Biochemist: The target is maleylacetoacetate isomerase, with this sequence: MQAGKPILYSYFRSSCSWRVRIALALKGIDYETVPVHLIKDGGQQFSEKFQTLNPMKQVPTLKIDGLTISQSNLSVLNEVGTEKQLSWAQKVISSGFNALEQILQSTAGKCCIGDEVSMADLCLVPQVANAERFKVNLNPYPTISRINKTLLALEAFQVSHPSRQPDTPAELRA

The starting minibinder is: SDDDDVDLSPEERRLLARLRREFASGTFDIGKYSKSQIRDINRLLSKLASSKNPGLRLFGVQAGEMVMVQYIFNYDDDDN

This is the structural model for those sequences.
């Protein structure tokens, strides 16, 4: 059954949106992007005026094959870049990477699980970018770093990258 | 209790229990579900994502992502 071209409601810097863009790119699916600005103007999705205009508080949202599949980003509400919140975010990311680096010793090849891209890789790359954004030291995670470098060289990860989306601000474009 | 802030039918409760079991065991496969069942899953997960219960919200968000990504990998469009 042929449905219209898929539509992705996406925010360029959202890790959740990036994972979906990677999946679409890996499958070679041509889709339309509808930008949703979660952060601009102090979190547009939270203003009383914006709430009337944004029924898609759930980002990413994918319209595909006559279905609407949604994921909520509401749990990231009110993120503040204070020193305390930064330290907490760093602890959470490092704890996850400590465990993941250990698991990869038994599962990794060129990718997280052997030599083929899997869902683990779709999760890894955006999380490494988050780690860099929050200035987490990656030196303890050589396997994670190696796999991330390999994946970022792949076309699907390049075209889906936050720096190459329709809503990427000009100063952040690659 | 506070865990009952979402109104789930008996059918929805059975579906939730099934999904939790499949995600916990790593056996969830969107390819085993019809499009009608996927609509039911999406509806259920959207209800959970708006719950005041953090565990239900987290499950709804995480399962919703898996549904989306797996559906993409199963998508078959000759003009793609």
């Amino acid at each position: 059954m042929q449905a219209g071209k898929p539509i992705l409601y996406s925010y360029f810097r959202s890790s959740c949106s990036w994972r979906v863009r990677i999946a679409l790119a890996l499958k070679g699916i041509d889709y339309e992007t509808v930008p949703v600005h979660l952060i601009k103007d102090g979190g547009q999705q939270f203003s009383e005026k914006f709430q009337t205009l944004n029924p898609m508080k759930q980002v990413p949202t994918l319209k595909i094959d006559g279905l609407t599949i949604s994921q909520s980003n509401l749990s990231v509400l009110n993120e503040v870049g204070t020193e305390k919140q930064l330290s907490w975010a760093q602890k959470v990311i490092s704890s996850g990477f400590n465990a993941l680096e250990q698991i990869l010793q038994s599962t990794a090849g060129k990718c997280c699980i052997g030599d083929e891209v899997s869902m683990a890789d779709l999760c890894l790359v955006p999380q490494v970018a988050n780690a860099e954004r929050f200035k987490v030291n990656l030196n303890p995670y050589p396997t994670i770093s190696r796999i991330n470098k390999t994946l970022l060289a792949l076309e699907a990860f390049q075209v889906s990258h936050p720096s190459r989306q329709p809503d990427t601000p000009a100063e952040l474009r690659a | 209790s506070d865990d009952d802030d979402v109104d789930l039918s008996p059918e929805e409760r059975r579906l939730l229990a099934r999904l939790r079991r499949e995600f916990a065991s790593g056996t969830f496969d969107i390819g085993k579900y019809s499009k009608s069942q996927i609509r039911d899953i999406n509806r259920l997960l959207s209800k959970l994502a708006s719950s005041k219960n953090p565990g239900l919200r987290l499950f709804g968000v995480q399962a919703g992502e898996m549904v989306m990504v797996q559906y993409i990998f199963n998508y078959d469009d000759d003009d793609n």

Structural biologist: All structures and outcomes here are computed, so they are plausible but untested by measurement.

Biochemist: What happens on changing the binder's glutamate 65 to glutamine and valine 69 to leucine?

Structural biologist: Computed binding goes up, and this mutant becomes the incumbent. Both positions lie in the third helix. Gln65 trades a salt bridge with the target's Arg19 for hydrogen bonds to that residue and the Cys16 backbone. Leu69 keeps valine's contact with the target's Met119 and also reaches Arg19 and Val20. Either substitution could be responsible.

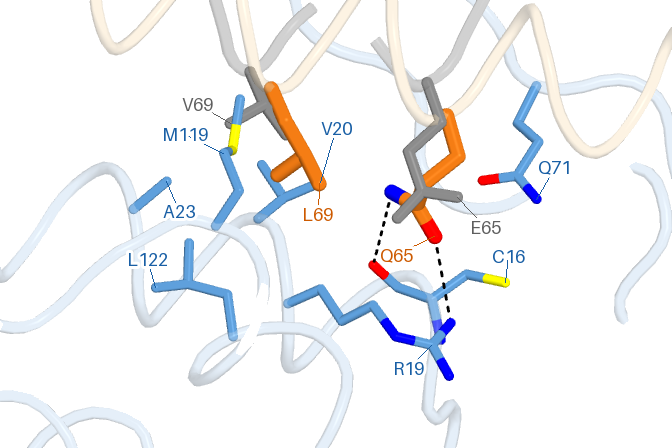
Glutamate 65 to glutamine and valine 69 to leucine, with old side chains gray, new ones orange, and target residues including Cys16, Arg19 and Met119 blue. Each close-up shows one of several predicted models, with close polar atoms joined by dashes; the discussion ignores those that don't recur across predictions.

Biochemist: How about lysine 35 to leucine, in the second helix, with tyrosine 71 to phenylalanine, in the third?

Structural biologist: Computed binding holds level, so the incumbent stays. Both positions lose their polar bonds to the target's Asp65, although Phe71 still rests against its Ile64, Leu67 and Ile69. New hydrogen bonds from the binder's Asn42 and Tyr75 may compensate.

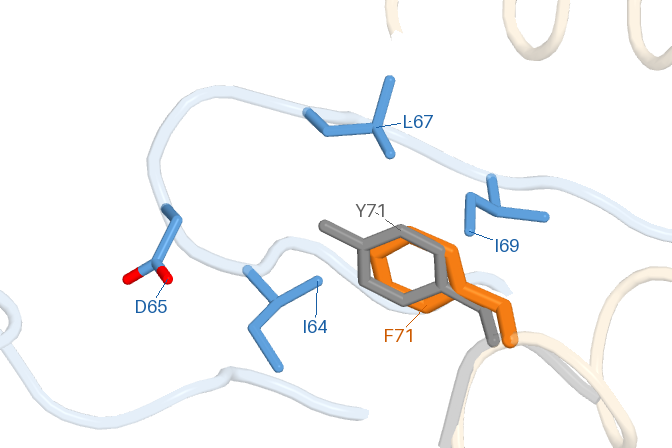
Tyrosine 71 to phenylalanine, with the target's Ile64, Asp65, Leu67 and Ile69.

Biochemist: And arginine 57 to lysine with glutamine 70 to valine, both in the third helix?

Structural biologist: Computed binding hardly moves, and neither is kept. Lys57 leans more closely on the target's Leu74, while the shorter Val70 nearly loses Met119, perhaps an even trade.

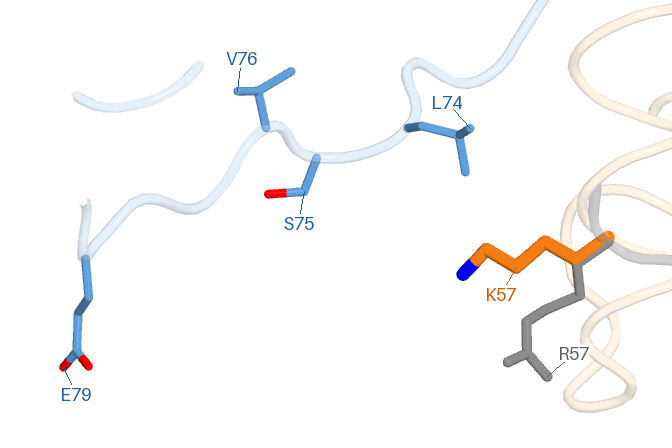
Arginine 57 to lysine, near the target's Leu74 and Ser75.

Biochemist: What about arginine 57 to tyrosine and methionine 68 to lysine?

Structural biologist: Computed binding goes down. Tyr57 only grazes the target. The binder's Met68 sits among the target's Val20, Pro60, Leu62 and Ile69. Lysine finds backbone hydrogen bonds there, but these probably fail to repay the cost of putting a charge in greasy surroundings.

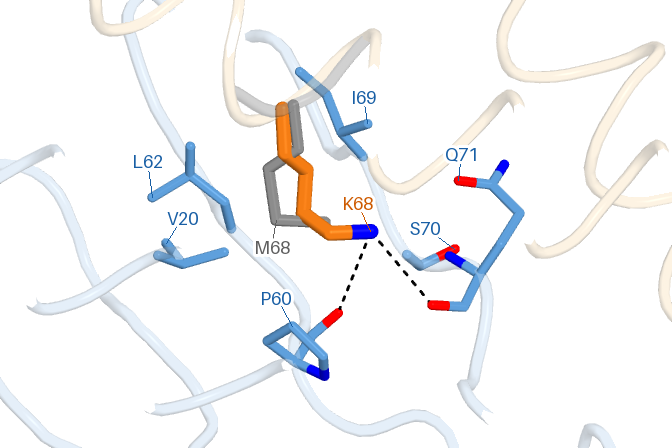
Methionine 68 to lysine, with the target's Val20, Pro60, Leu62 and Ile69.

Biochemist: Suppose we change isoleucine 38 to leucine, leucine 58 to serine and leucine 69 to isoleucine?

Structural biologist: Here computed binding goes down. Leu38, in the second helix, pulls away from the target's Leu67, and Ser58 gives up a faint touch on Leu74. Ile69 exchanges the target's Val20 for Leu122. Side-chain shape may matter even between isomers, though the effects cannot be separated.

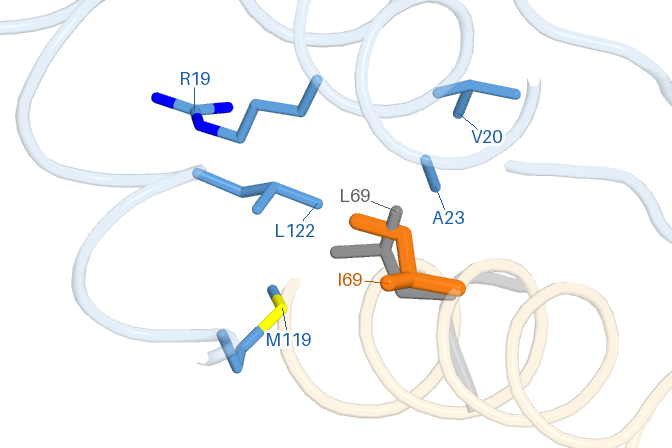
Leucine 69 to isoleucine, with the target's Val20, Met119 and Leu122.

Biochemist: What of arginine 39 to phenylalanine, glutamine 65 to histidine and leucine 69 to glutamate?

Structural biologist: Computed binding goes down steeply, and the binder cannot be placed reliably. The incumbent's Arg39 bonds to the target's Gly66 backbone, Gln65 bonds to Cys16 and Arg19, and Leu69 covers Val20 and Met119. Charging that hydrophobic contact is one suspect.

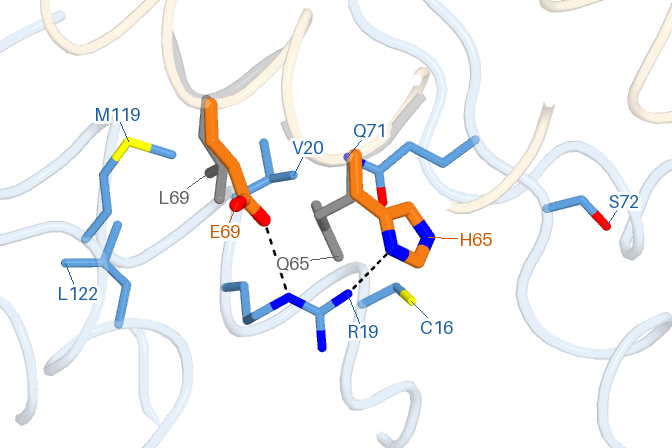
Glutamine 65 to histidine and leucine 69 to glutamate, with the target's Cys16, Arg19, Val20 and Met119.

Biochemist: And arginine 57 to methionine with isoleucine 72 to methionine?

Structural biologist: Computed binding goes down a long way. Met57 meets the target's Ser75. Ile72, in the third helix, nestles against the target's Ala23, Leu24 and Leu62, whereas methionine leaves Ala23 for Ile64. The binder's Gln65 also loses its bond to Arg19. A compact, branched side chain may fit better at 72.

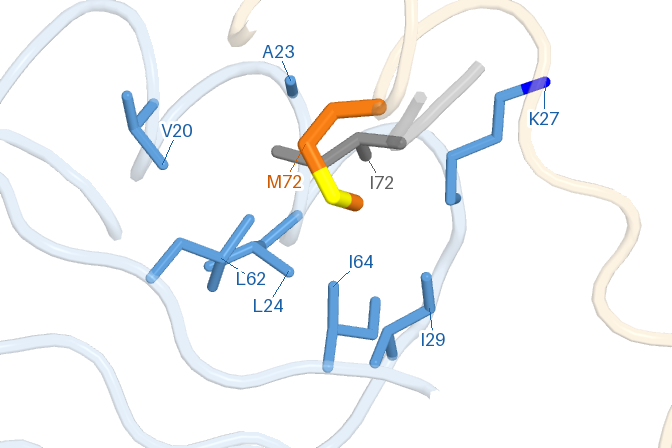
Isoleucine 72 to methionine, with the target's Ala23, Leu24, Leu62 and Ile64.

Biochemist: How do lysine 35 to phenylalanine and arginine 57 to histidine fare?

Structural biologist: Computed binding goes down. Phe35 keeps the target's Leu67 but loses Asp65, while His57 bonds to the Ser75 backbone. Leucine also lost Asp65 without an overall cost, so the disappearance of hydrogen bonds from the binder's Arg39 and Gln65 may matter more.

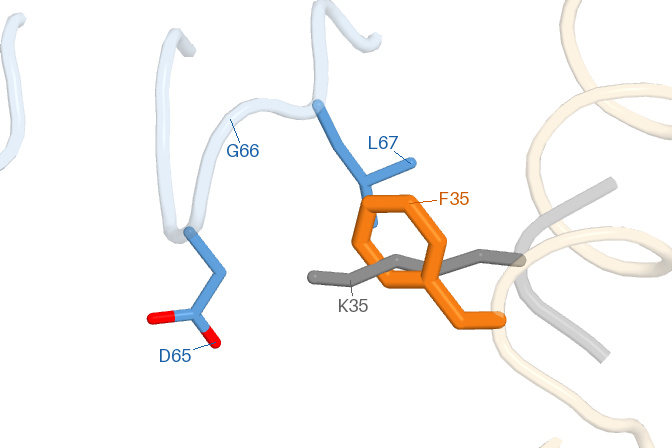
Lysine 35 to phenylalanine, with the target's Asp65, Gly66 and Leu67.

Biochemist: What about leucine 58 to alanine and phenylalanine 73 to leucine?

Structural biologist: Computed binding goes up, giving a new incumbent. Ala58 sheds only a marginal contact. Leu73, ending the third helix, keeps the backbone bond to the target's Lys27 and the contact with Met119, but lies against Ala23 instead of Lys27 and Leu122. The smaller side chain may settle in more easily, though it is not tested alone.

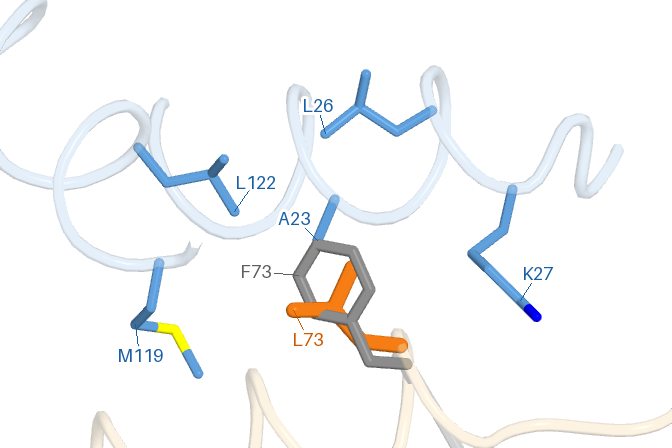
Phenylalanine 73 to leucine, with the target's Ala23, Lys27, Met119 and Leu122.

Biochemist: And arginine 57 to isoleucine with leucine 73 to proline?

Structural biologist: Computed binding goes down sharply, with no dependable arrangement of the complex. Arg57 has no lasting target contact to lose. Proline lacks an amide hydrogen and could distort the helix where the binder meets the target's Lys27.

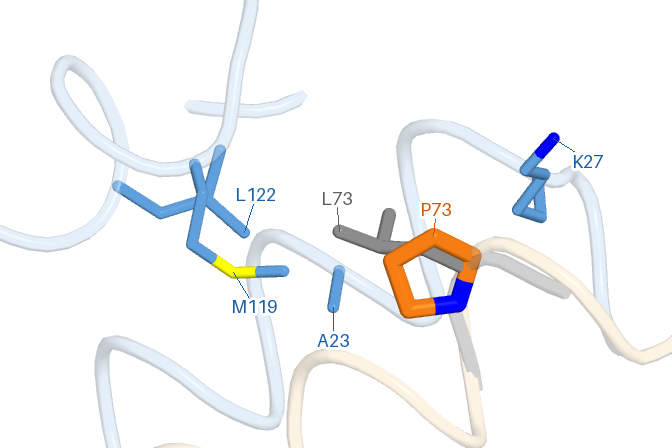
Leucine 73 to proline, with the target's Ala23, Lys27 and Met119.

Biochemist: Then alanine 49 to threonine and glutamine 65 to threonine?

Structural biologist: That pair sends computed binding down. Thr49, in the second helix, gains firmer contact with the target's Ser72. Thr65 still bonds to the target's Gln71 but seems too short to lie along Cys16 and Arg19.

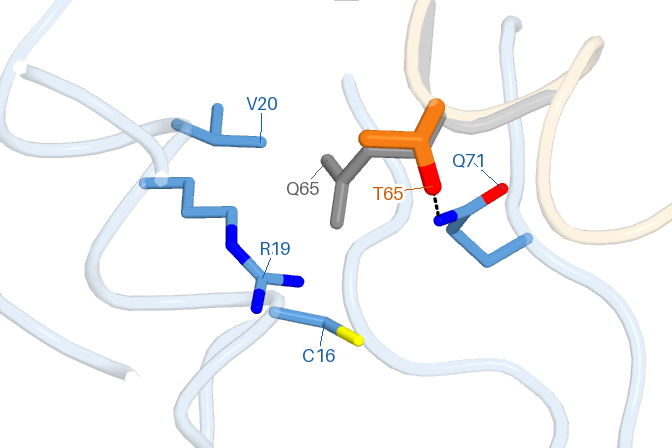
Glutamine 65 to threonine, with the target's Cys16, Arg19 and Gln71.

Biochemist: What happens with lysine 35 to proline, asparagine 42 to lysine and methionine 66 to isoleucine?

Structural biologist: Computed binding goes far down. Pro35 lets go of the target's Asp65 and Leu67. Lys42 bonds to the target's Thr68 backbone instead of Ser70 and loses Ile69, while Ile66 scarcely reaches Met119. The binder's Ile38 and Arg39 detach too, suggesting that the second helix loses its footing.

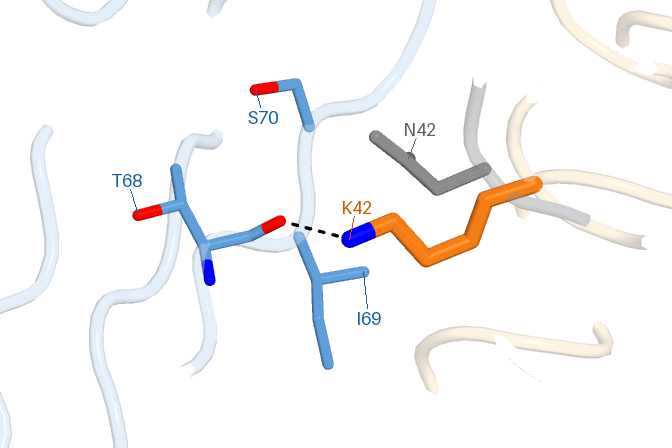
Asparagine 42 to lysine, with the target's Thr68, Ile69 and Ser70.

Biochemist: And glutamine 65 to isoleucine with tyrosine 75 to leucine?

Structural biologist: Computed binding goes down heavily. Ile65 cannot make glutamine's hydrogen bond to the target's Gln71 and only brushes its neighbours. In the loop after the third helix, Leu75 keeps the backbone bond to the target's Lys27 but loses tyrosine's contacts with Ile29, Ile64 and Asp65. Both positions may need reach and a polar tip.

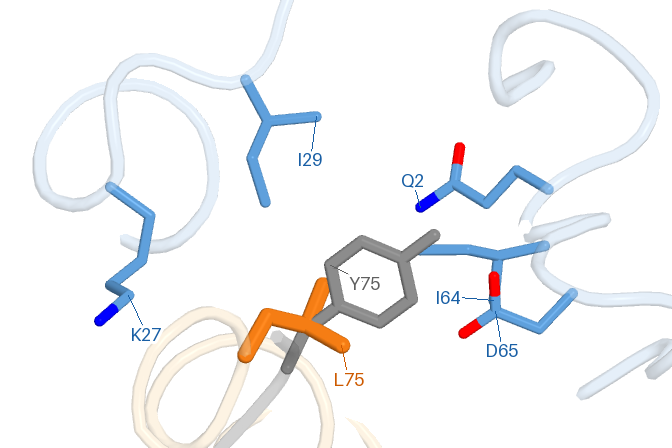
Tyrosine 75 to leucine, with the target's Lys27, Ile29, Ile64 and Asp65.

Biochemist: How about glycine 64 to arginine and isoleucine 72 to phenylalanine?

Structural biologist: Computed binding goes down drastically, leaving the binder's position uncertain. Both add bulk to the third helix, where Gly64 has no stable target contact and Ile72 fits against the target's Val20, Ala23, Leu24 and Leu62. Crowding is plausible at either position.

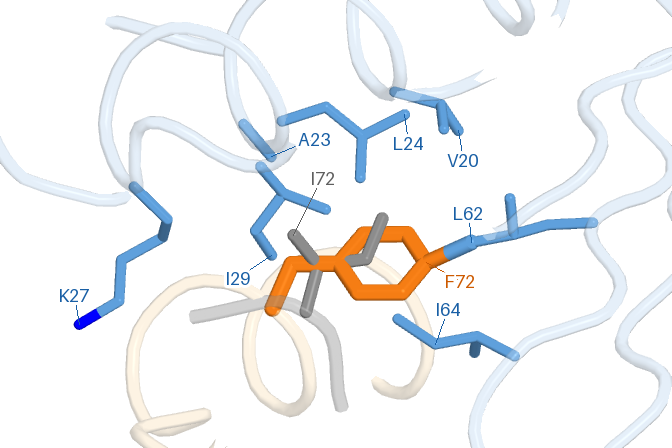
Isoleucine 72 to phenylalanine, with the target's Val20, Ala23, Leu24 and Leu62.

Biochemist: What about alanine 24 to glycine, glycine 64 to alanine and tyrosine 75 to arginine?

Structural biologist: Computed binding goes up, and this mutant takes over as incumbent. Position 24, in the first helix, stays off the target. Ala64 adds a small contact with the target's Gln71 and may steady its own helix. Arg75 gives up the target's Ile29 but keeps Ile64 and forms a salt bridge with Asp65. No single substitution can claim the gain.

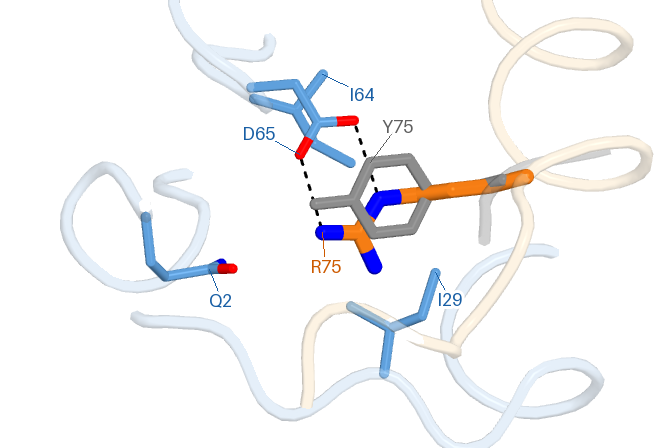
Tyrosine 75 to arginine, with the target's Ile29, Ile64 and Asp65.

Biochemist: And valine 61 to glutamine with asparagine 80 to glutamine?

Structural biologist: Computed binding is essentially unchanged, so the incumbent remains. Gln61, in the third helix, stops packing against the target's Gln71 but retains the backbone bond to it and the contact with Ser72. Position 80, at the binder's tail, stays clear.

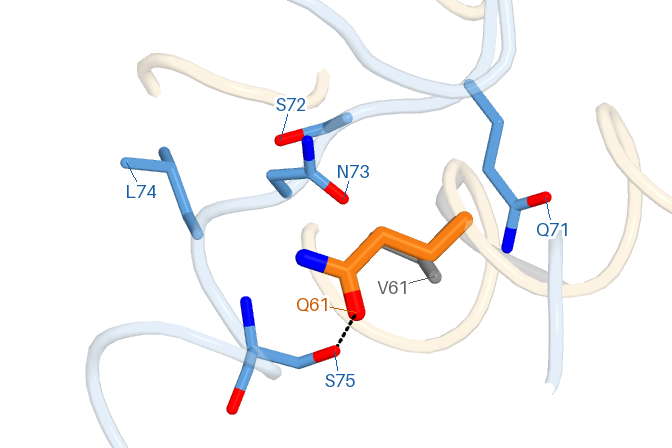
Valine 61 to glutamine, with the target's Gln71 and Ser72.

Biochemist: What of serine 50 to alanine with asparagine 80 to glutamine?

Structural biologist: Computed binding stays about where it is, and neither is kept. Position 50, in the second helix, and position 80 make no lasting target contact before or after.

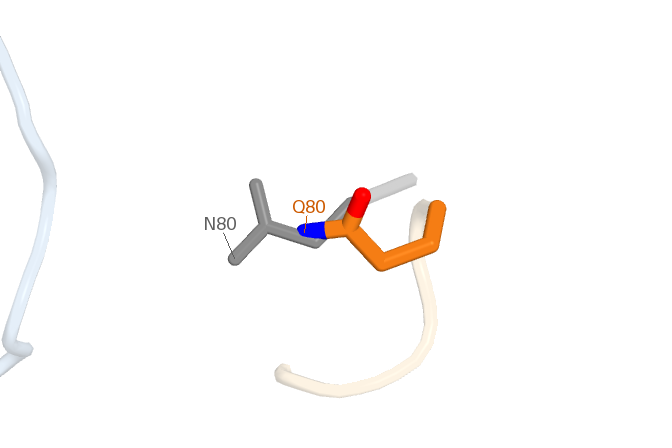
Asparagine 80 to glutamine, with no target residue near enough to show.

Biochemist: Which design comes out best overall?

Structural biologist: The incumbent carrying Gly24, Ala58, Ala64, Gln65, Leu69, Leu73 and Arg75, whose computed binding is far above the start's. Its sequence is: SDDDDVDLSPEERRLLARLRREFGSGTFDIGKYSKSQIRDINRLLSKLASSKNPGLRAFGVQAAQMVMLQYILNRDDDDN

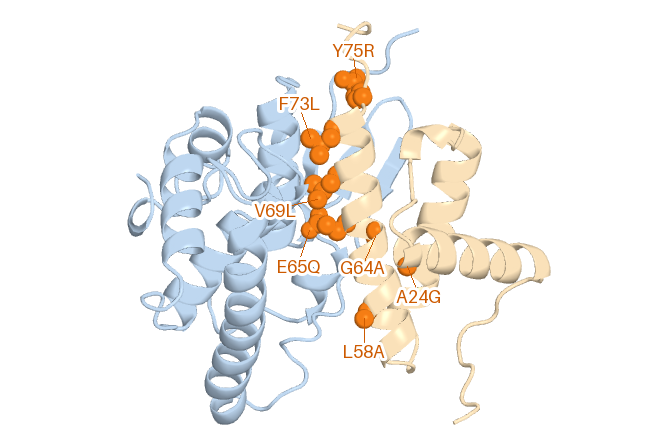
The final complex, with the target pale blue, the binder pale orange and side chains that differ from the start as orange spheres.

Biochemist: So what does this target want from a binder?

Structural biologist: The predictions favor a third helix presenting medium-sized hydrophobic side chains, Met68, Leu69, Ile72 and Leu73, to the target's Val20, Ala23, Leu24, Leu62 and Met119. Around that core, they favor a small Ala64 by the target's Gln71, a long, neutral Gln65 bonding to its Cys16 and Arg19, and Arg75 pairing with its Asp65. The second helix adds Ile38 against the target's Leu67, with Lys35, Arg39 and Asn42 bonding to the backbone nearby.

Because substitutions come in groups, the cautions are inferences. The predictions disfavor charge at binder positions 68 and 69, extra bulk at 64, methionine or a ring at 72, β-branched side chains at 65, and proline in the contacting helices.